# Designing a minibinder against a Halogeometricum cupin

A tyrosine sits on a strand of this cupin from Halogeometricum, an aromatic ring in a site otherwise dominated by aspartates and glutamates. An 82-residue helical minibinder was fitted against that site and then varied. All structures and binding outcomes here came from computational prediction, and none was measured in an experiment.

Target sequence: MSHTKANYRDGDEKADGMYFLREELAAEKLGLTVVEADPDWTGMEHDHADEDHEEVYYLVEGAATLHVDDESVDLEPGDAVRVSPDASRKLENGSEESRLVVAGAP

Starting binder: NELRKKFRKARKRLINIIQRIYRRVVARAKEEAKQGGKKGKSALSPAAIATNVLKEMAQSRRFREALEDLLRLRRELIEQQQ

Predicted complex (target, then binder):
Amino acid sequence: MSHTKANYRDGDEKADGMYFLREELAAEKLGLTVVEADPDWTGMEHDHADEDHEEVYYLVEGAATLHVDDESVDLEPGDAVRVSPDASRKLENGSEESRLVVAGAP
Amino acid sequence: NELRKKFRKARKRLINIIQRIYRRVVARAKEEAKQGGKKGKSALSPAAIATNVLKEMAQSRRFREALEDLLRLRRELIEQQQ
């Protein structure tokens, strides 16, 4: 097939507010994740050095902070942040409801 | 048909949002119980949990929008049957 369509809202959460679209889209070279971050939501600190994946975090609505190694990056809607594979990252939501998209490759 | 399918999806969406709120309220109550002795343990009462879930729902834009979508689709289904 030349295309596959999925809506993240039709899928099951894999973790609290996280919807992984790679498998639903049968994507071979990209990962795509939607995060519906509730108040006080935090992601786990991690990296992708083993997978050698770069990631881009894009804030759709709300406000969030992305911690990358020893630095903190405050996000507003429309902001995007590329994170190199070996950098440690942790996403932290505040008191607002936020939605983010995280893309990763390969 | 497609309208009934949309309604069921909107209902599932609303339920998922409520369940996230419930899990967050319960997790917070359990943490308070660890730290607070008798006062902390009252946070786990069914009445306290229900009150806090309702407060969270009232303050949630995500809940309000999901509820509005569900009610709109229900109205469309009723109109389709007339």
């Amino acid at each position: 097939m030349s295309h596959t369509k999925a809506n993240y809202r039709d899928g099951d959460e894999k973790a609290d507010g996280m919807y992984f679209l790679r498998e639903e889209l049968a994507a071979e070279k990209l990962g795509l994740t939607v995060v519906e971050a509730d108040p006080d939501w935090t992601g786990m600190e991690h990296d992708h050095a083993d997978e050698d994946h770069e990631e881009v975090y894009y804030l759709v609505e709300g406000a969030a902070t992305l911690h990358v190694d020893d630095e903190s990056v405050d996000l507003e809607p429309g902001d995007a942040v590329r994170v190199s594979p070996d950098a440690s990252r942790k996403l932290e939501n505040g008191s607002e409801e936020s939605r983010l998209v995280v893309a990763g490759a390969p | 048909n497609e309208l009934r399918k949309k309604f069921r999806k909107a209902r599932k969406r609303l339920i998922n949002i409520i369940q996230r709120i419930y899990r967050r309220v319960v997790a917070r109550a359990k943490e308070e119980a660890k730290q607070g002795g008798k006062k902390g343990k009252s946070a786990l009462s069914p009445a306290a949990i229900a009150t806090n879930v309702l407060k969270e729902m009232a303050q949630s834009r995500r809940f309000r929008e999901a509820l509005e979508d569900l009610l709109r689709l229900r109205r469309e289904l009723i109109e389709q049957q007339q």

The binder's first helix laid lysines and arginines along the target's acidic residues, with Arg20 reaching the target's tyrosine, Tyr19. A second patch, where a binder loop entered the fourth helix, met the target around Glu97. Each candidate was compared with the parent sequence, meaning the best design so far, and all mutations were in the binder.

## Candidate 1

Arg23 to Asn, Ser60 to Thr and Arg62 to Lys were predicted to destabilize the complex severely. In the first helix, Arg23 had formed salt bridges with the target's Glu13 and Asp16. In the second patch, Ser60 had hydrogen-bonded to the target's Glu97, while Arg62 lay against Glu36 and Glu97 and paired with Asp38. With both patches altered, no reliable pose emerged, and the parent sequence stayed.

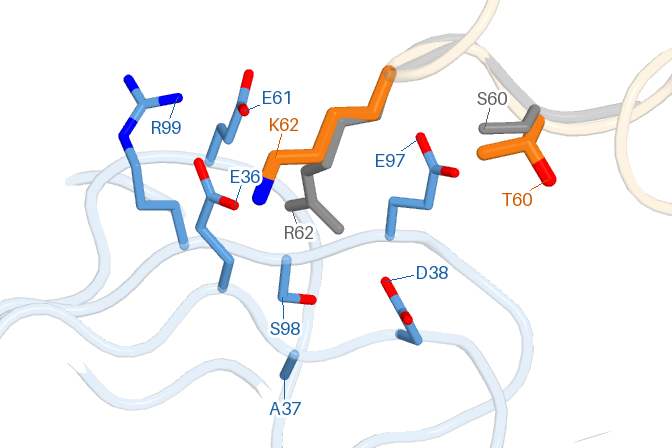
Arg62 to Lys and Ser60 to Thr, overlaid on the earlier pose near the target's Glu36, Asp38 and Glu97, with old side chains gray, new ones orange and target residues blue. These views use one predicted model apiece and draw its polar contacts as dashes; the text follows the consensus of the predictions, so the two can differ.

## Candidate 2

Predicted affinity decreased sharply with Arg13 to Gln, Arg23 to Glu and Arg61 to Gln. Arg13, on the first helix, had paired with the target's Glu36, and Arg61, on the fourth, with the target's Glu61. Glutamine cannot form those salt bridges, and the new Glu23 would face an acidic loop. Lost charge complementarity was a plausible cause, although the binder could not be placed with confidence.

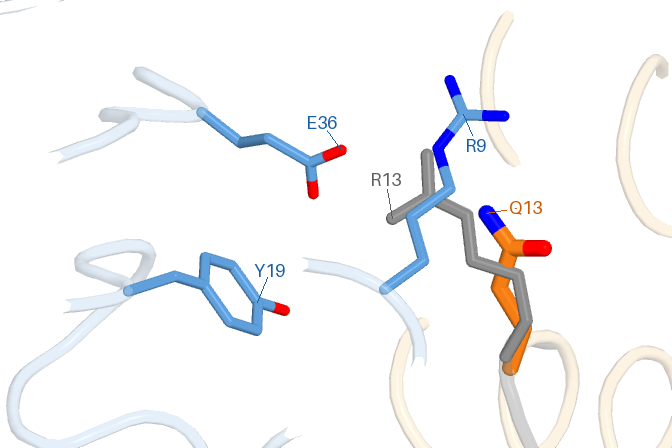
Arg13 to Gln, overlaid on the earlier pose beside the target's Arg9, Tyr19 and Glu36.

## Candidate 3

Arg13 to Asp with Arg61 to Lys was expected to hurt badly. Lysine preserved the charge at position 61, whereas aspartate put a short acid where an arginine had reached the target's Glu36. I would suspect that reversal first, but the pose was uncertain and neither mutation was tested alone.

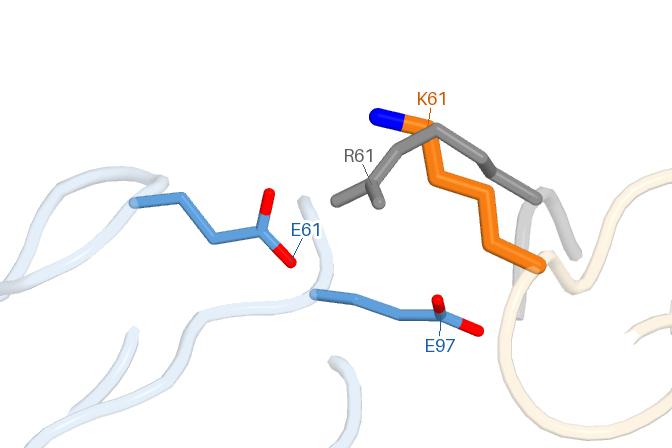
Arg61 to Lys, with the target's Glu61 and Glu97.

## Candidate 4

Ser60 to Ala and Arg62 to Leu decreased predicted affinity. Without a hydroxyl, Ala60 only grazed the target's Glu97. Leu62 still rested on the target's Glu36 and Glu97 and kept the backbone hydrogen bond to Glu97, but lost the links to Asp38 and Ser98. The binder's Arg61 gained a salt bridge to Glu97 while approaching the like-charged Arg99, and its Arg20 let go of Tyr19. Leucine apparently offered too little to offset these losses.

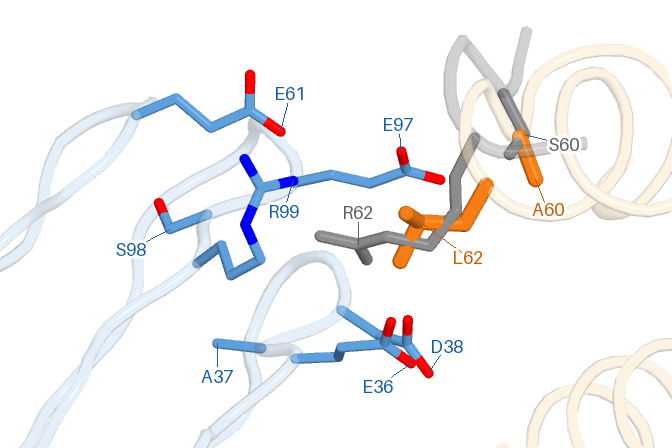
Arg62 to Leu and Ser60 to Ala, near the target's Glu36, Asp38, Glu97 and Ser98.

## Candidate 5

With Lys12 to Tyr and Arg20 to Glu, the complex was predicted to be greatly destabilized. Lys12 had paired with the target's Asp12. Arg20, further along the first helix, had been the best-connected residue, bridging the target's Glu13, Glu36 and Asp38 and hydrogen-bonding to Tyr19. A glutamate among those acids would probably be repelled, though there was no trustworthy pose to inspect.

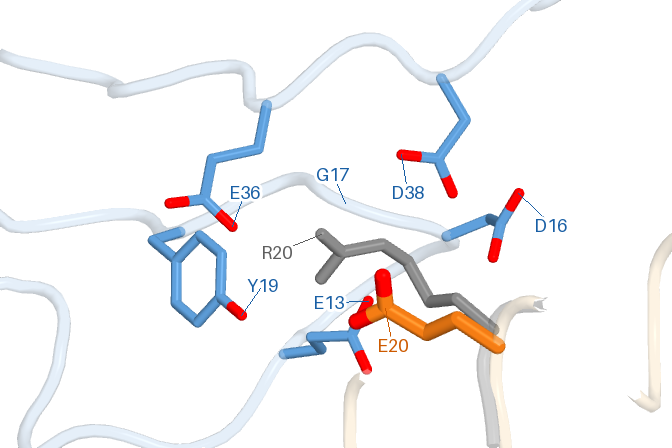
Arg20 to Glu, overlaid on the earlier pose among the target's Glu13, Tyr19, Glu36 and Asp38.

## Candidate 6

Arg20 to Lys and Arg61 to Leu left predicted affinity essentially unchanged. Lys20 gave up the target's Tyr19, Glu36 and Asp38 but paired with Glu13 and Asp16. Leu61 lost the salt bridge to the target's Glu61 and retained the backbone hydrogen bond to Glu97, while the binder's Glu65 found the target's Arg99. This suggested that a positive charge could suffice at position 20 and was dispensable at 61. The parent sequence was kept.

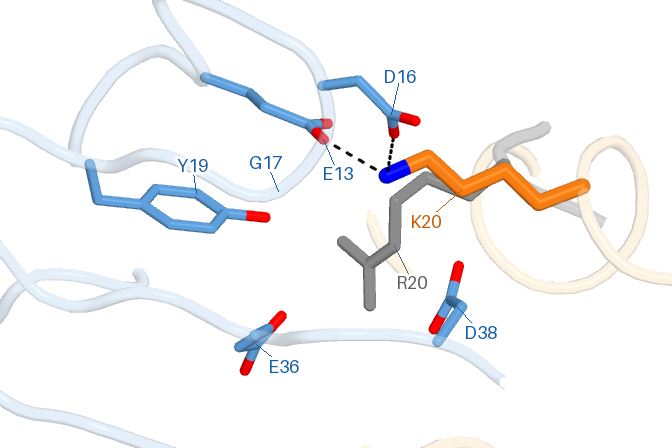
Arg20 to Lys, with the target's Glu13, Asp16, Tyr19, Glu36 and Asp38.

## Candidate 7

A large decrease in predicted affinity followed Arg24 to Lys and Arg62 to Leu. Arg24, on the first helix, had lain against the target's Asp38 and Pro39, and both arginines had formed salt bridges with Asp38. Disturbing them together may have loosened the hold on that loop, but the model settled on no dependable arrangement.

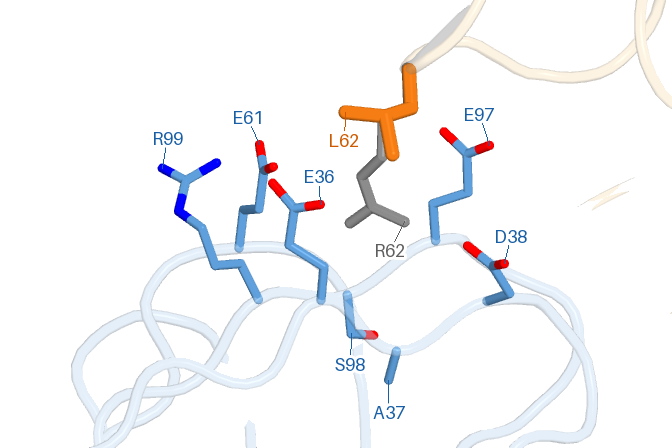
Arg62 to Leu, overlaid on the earlier pose near the target's Glu36, Asp38 and Glu97.

## Candidate 8

Arg13 to Ser, Arg23 to Lys and Arg62 to Ala were expected to hurt substantially. Position 23 stayed positive, but the other mutations replaced long side chains that had touched the target's Glu36 with very short ones. That probably left the strand poorly covered, although the pose was too uncertain to confirm it.

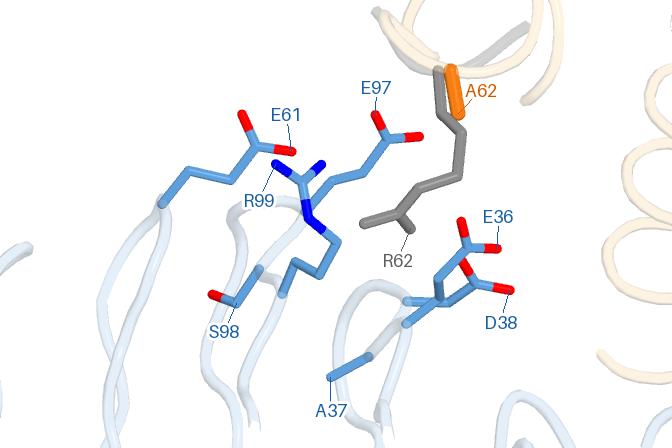
Arg62 to Ala, overlaid on the earlier pose beside the target's Glu36, Asp38 and Glu97.

## Candidate 9

Changing both Arg23 and Arg24 to Asn was predicted to destabilize the complex. The arginines had reached the target's Glu13, Asp16, Asp38 and Pro39, whereas neither asparagine made a lasting contact, presumably being too short and lacking charge. A new salt bridge from the binder's Arg62 to the target's Glu97 did not rescue the candidate.

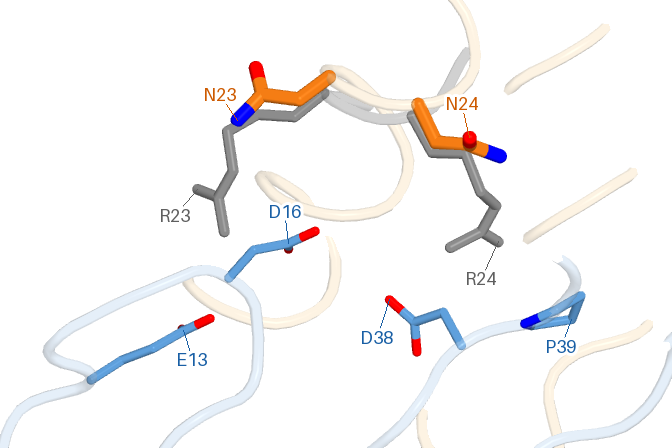
Arg23 to Asn and Arg24 to Asn, with the target's Glu13, Asp16, Asp38 and Pro39.

## Candidate 10

Predicted affinity increased with Arg4 to Leu and Arg62 to Phe. Position 4, early in the first helix, made no steady contact either way. Phe62 surrendered the salt bridge to the target's Asp38, but kept the backbone hydrogen bond to Glu97 and spread across Glu36, Glu97 and now Arg99. The binder's Arg13 also gained a hydrogen bond to the target's Tyr19.

A flat ring can lie on the aliphatic parts of charged side chains, and it avoids putting another positive charge near Arg99. That made Phe62 the likelier contributor, though it was not isolated. Both mutations entered the parent sequence.

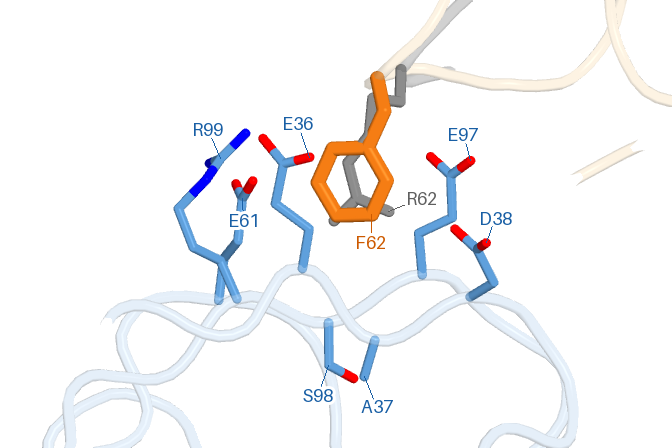
Arg62 to Phe, with the target's Glu36, Asp38, Glu97 and Arg99.

## Candidate 11

Arg13 to Met and Arg28 to Thr were expected to hurt. Met13 touched the target's Arg9 and Tyr19 and removed the like-charge pairings with Arg9 and Arg99, but could not replace the Glu36 salt bridge or the Tyr19 hydrogen bond. Further down the first helix, Thr28 lost arginine's salt bridge to the target's Asp40. The polar contacts seemed to be worth more than the relief from repulsion.

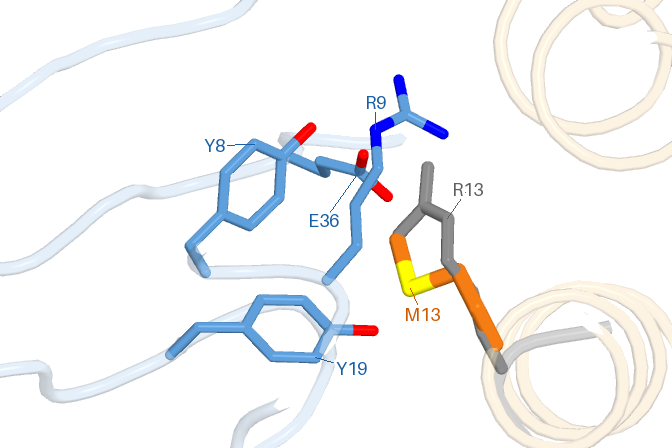
Arg13 to Met, beside the target's Arg9, Tyr19 and Glu36.

## Candidate 12

Arg20 to Asn together with Arg24 to Leu lowered predicted affinity. Asn20 exchanged arginine's broad network for a hydrogen bond to the target's Asp38, and Leu24 touched only Pro39. The binder's Arg23 also lost its pairing with the target's Asp16. Removing so much positive charge opposite the acidic loops probably accounted for the decline.

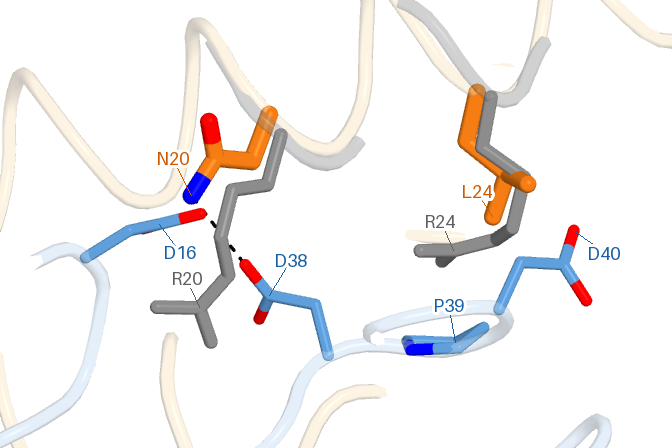
Arg20 to Asn and Arg24 to Leu, with the old binder overlaid on the new pose near the target's Asp16, Asp38 and Pro39.

## Candidate 13

Arg20 to Ser, Arg61 to Gln and Phe62 to Val were predicted to destabilize the complex drastically. Serine could hardly span the acids that Arg20 had joined, valine offered far less surface than Phe62 had laid on the target's Glu36, Glu97 and Arg99, and Arg61 had also leaned on Glu97. No convincing pose was found, so the blame could not be divided.

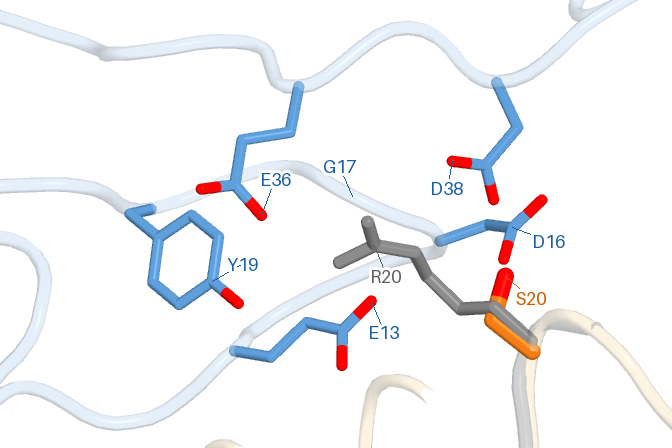
Arg20 to Ser, overlaid on the earlier pose among the target's Glu13, Tyr19, Glu36 and Asp38.

## Candidate 14

Ile17 to Val and Arg24 to Met made no appreciable difference to predicted affinity. Ile17, in the first helix, had only brushed the target's Glu36, and valine withdrew from it. Met24 dropped the salt bridge to the target's Asp38 but stayed on Pro39, a natural partner for a nonpolar chain. That bridge therefore looked expendable in this background. Neither mutation was carried forward.

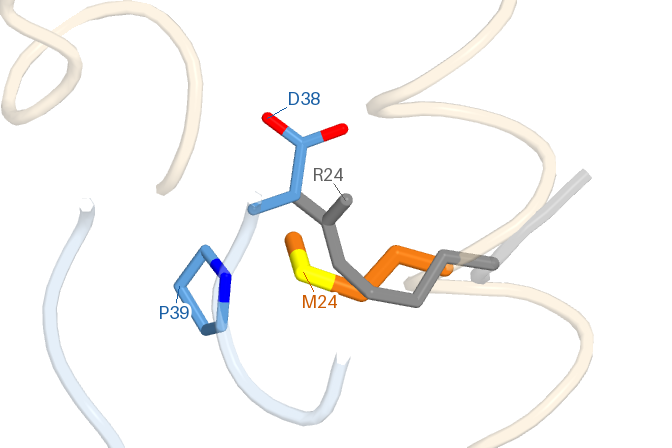
Arg24 to Met, with the target's Asp38 and Pro39.

## Candidate 15

Predicted affinity decreased steeply with Ala27 to Lys, Phe62 to Leu and Gln81 to Asn. Positions 27 and 81, in the first and fourth helices, had no stable target contacts before or after. Leu62 kept the target's Glu36 and Glu97 but no longer reached Arg99. The binder's Arg13 also lost its hydrogen bond to Tyr19, and its Arg61 stopped leaning on Glu97. This reversed gains seen in candidate 10, pointing to the ring as the important feature.

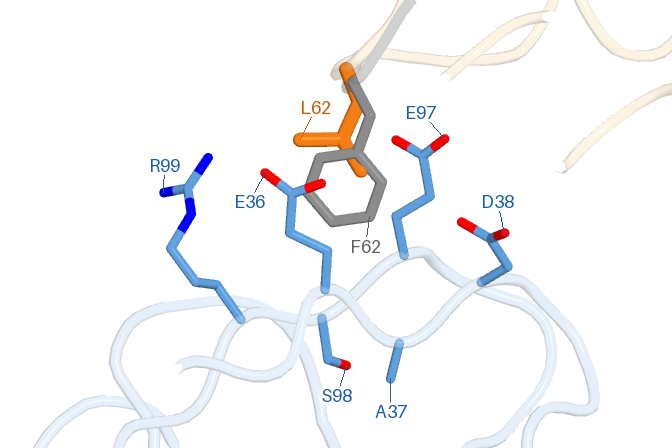
Phe62 to Leu, beside the target's Glu36, Glu97 and Arg99.

## Candidate 16

Gln19 to Arg, Arg24 to Met and Lys55 to Glu were predicted to stabilize the complex. Met24 again rested on the target's Pro39, and the binder's Arg20 shifted its packing from Glu13 to Asp38. Positions 19 and 55, in the first and third helices, formed no persistent target contacts. Since Met24 had also appeared in the neutral candidate 14, the contacts did not explain the gain. This became the parent sequence.

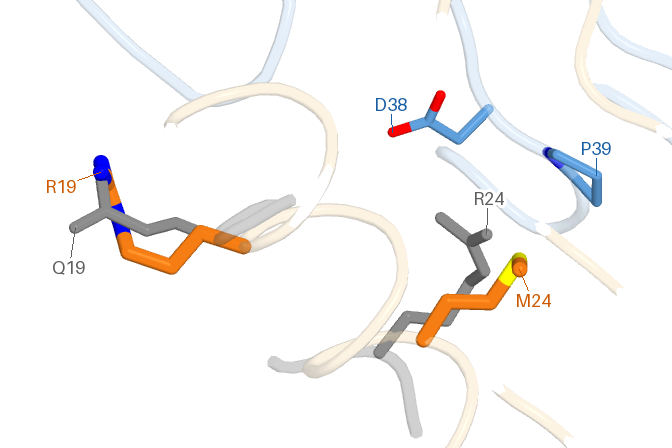
Arg24 to Met and Gln19 to Arg, shown with the target's Asp38 and Pro39.

## Candidate 17

Arg23 to Lys with Glu56 to Ala was expected to help. Lys23 maintained arginine's salt bridge to the target's Asp16, and position 56, in the third helix, stayed out of steady contact. Alanine favors helices and here removed a negative charge from a binder facing an acidic site, but the contacts themselves offered no explanation. Both mutations were retained.

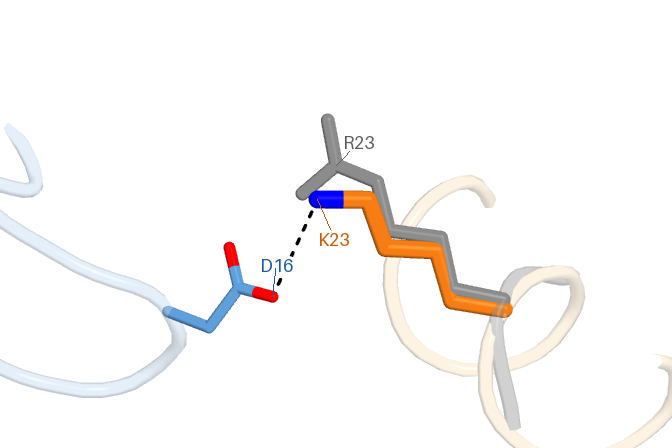
Arg23 to Lys, with the target's Asp16.

## What the target wants from a binder

Candidate 17 was the best design overall, with a confidently modelled interface and a large increase in predicted affinity over the start. It carried Leu4, Arg19, Lys23, Met24, Glu55, Ala56 and Phe62.

Final binder: NELLKKFRKARKRLINIIRRIYKMVVARAKEEAKQGGKKGKSALSPAAIATNVLEAMAQSRFFREALEDLLRLRRELIEQQQ

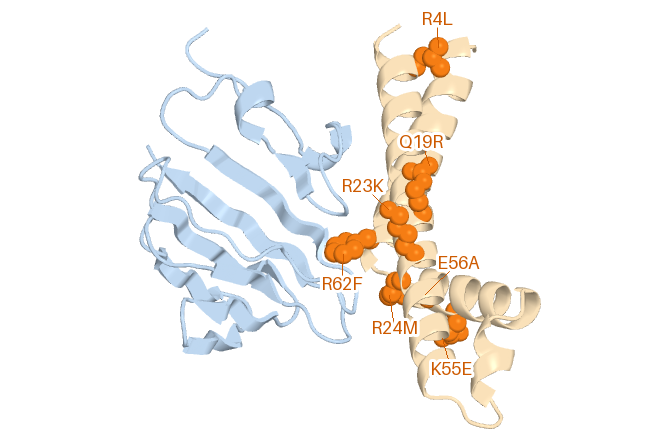
The final complex, with the target pale blue, the binder pale orange and side chains that differ from the start as orange spheres.

The predictions favored long, positive side chains along the binder's first helix. Arg13 and Arg20 converged on the target's Tyr19 and Glu36, with Arg20 also engaging Glu13 and Asp38, while Lys12, Lys23 and Arg28 paired with the target's Asp12, Asp16 and Asp40. Lysine appeared acceptable at position 20, and position 24 could trade its charge for a methionine against the target's Pro39.

In the second patch, the predictions favored an aromatic ring at binder position 62, covering the target's Glu36, Glu97 and Arg99. The binder's Ser60 and the backbone at 61 and 62 held the target's Glu97, and its Glu65 paired with the target's Arg9 and Arg99. The side chain at 61 seemed less demanding.

The predictions argued against acidic or short neutral residues at binder positions 13, 20 and 23, and against leucine, valine, alanine or lysine at 62. Because mutations always came in groups, these preferences remain inferences from the pattern across candidates.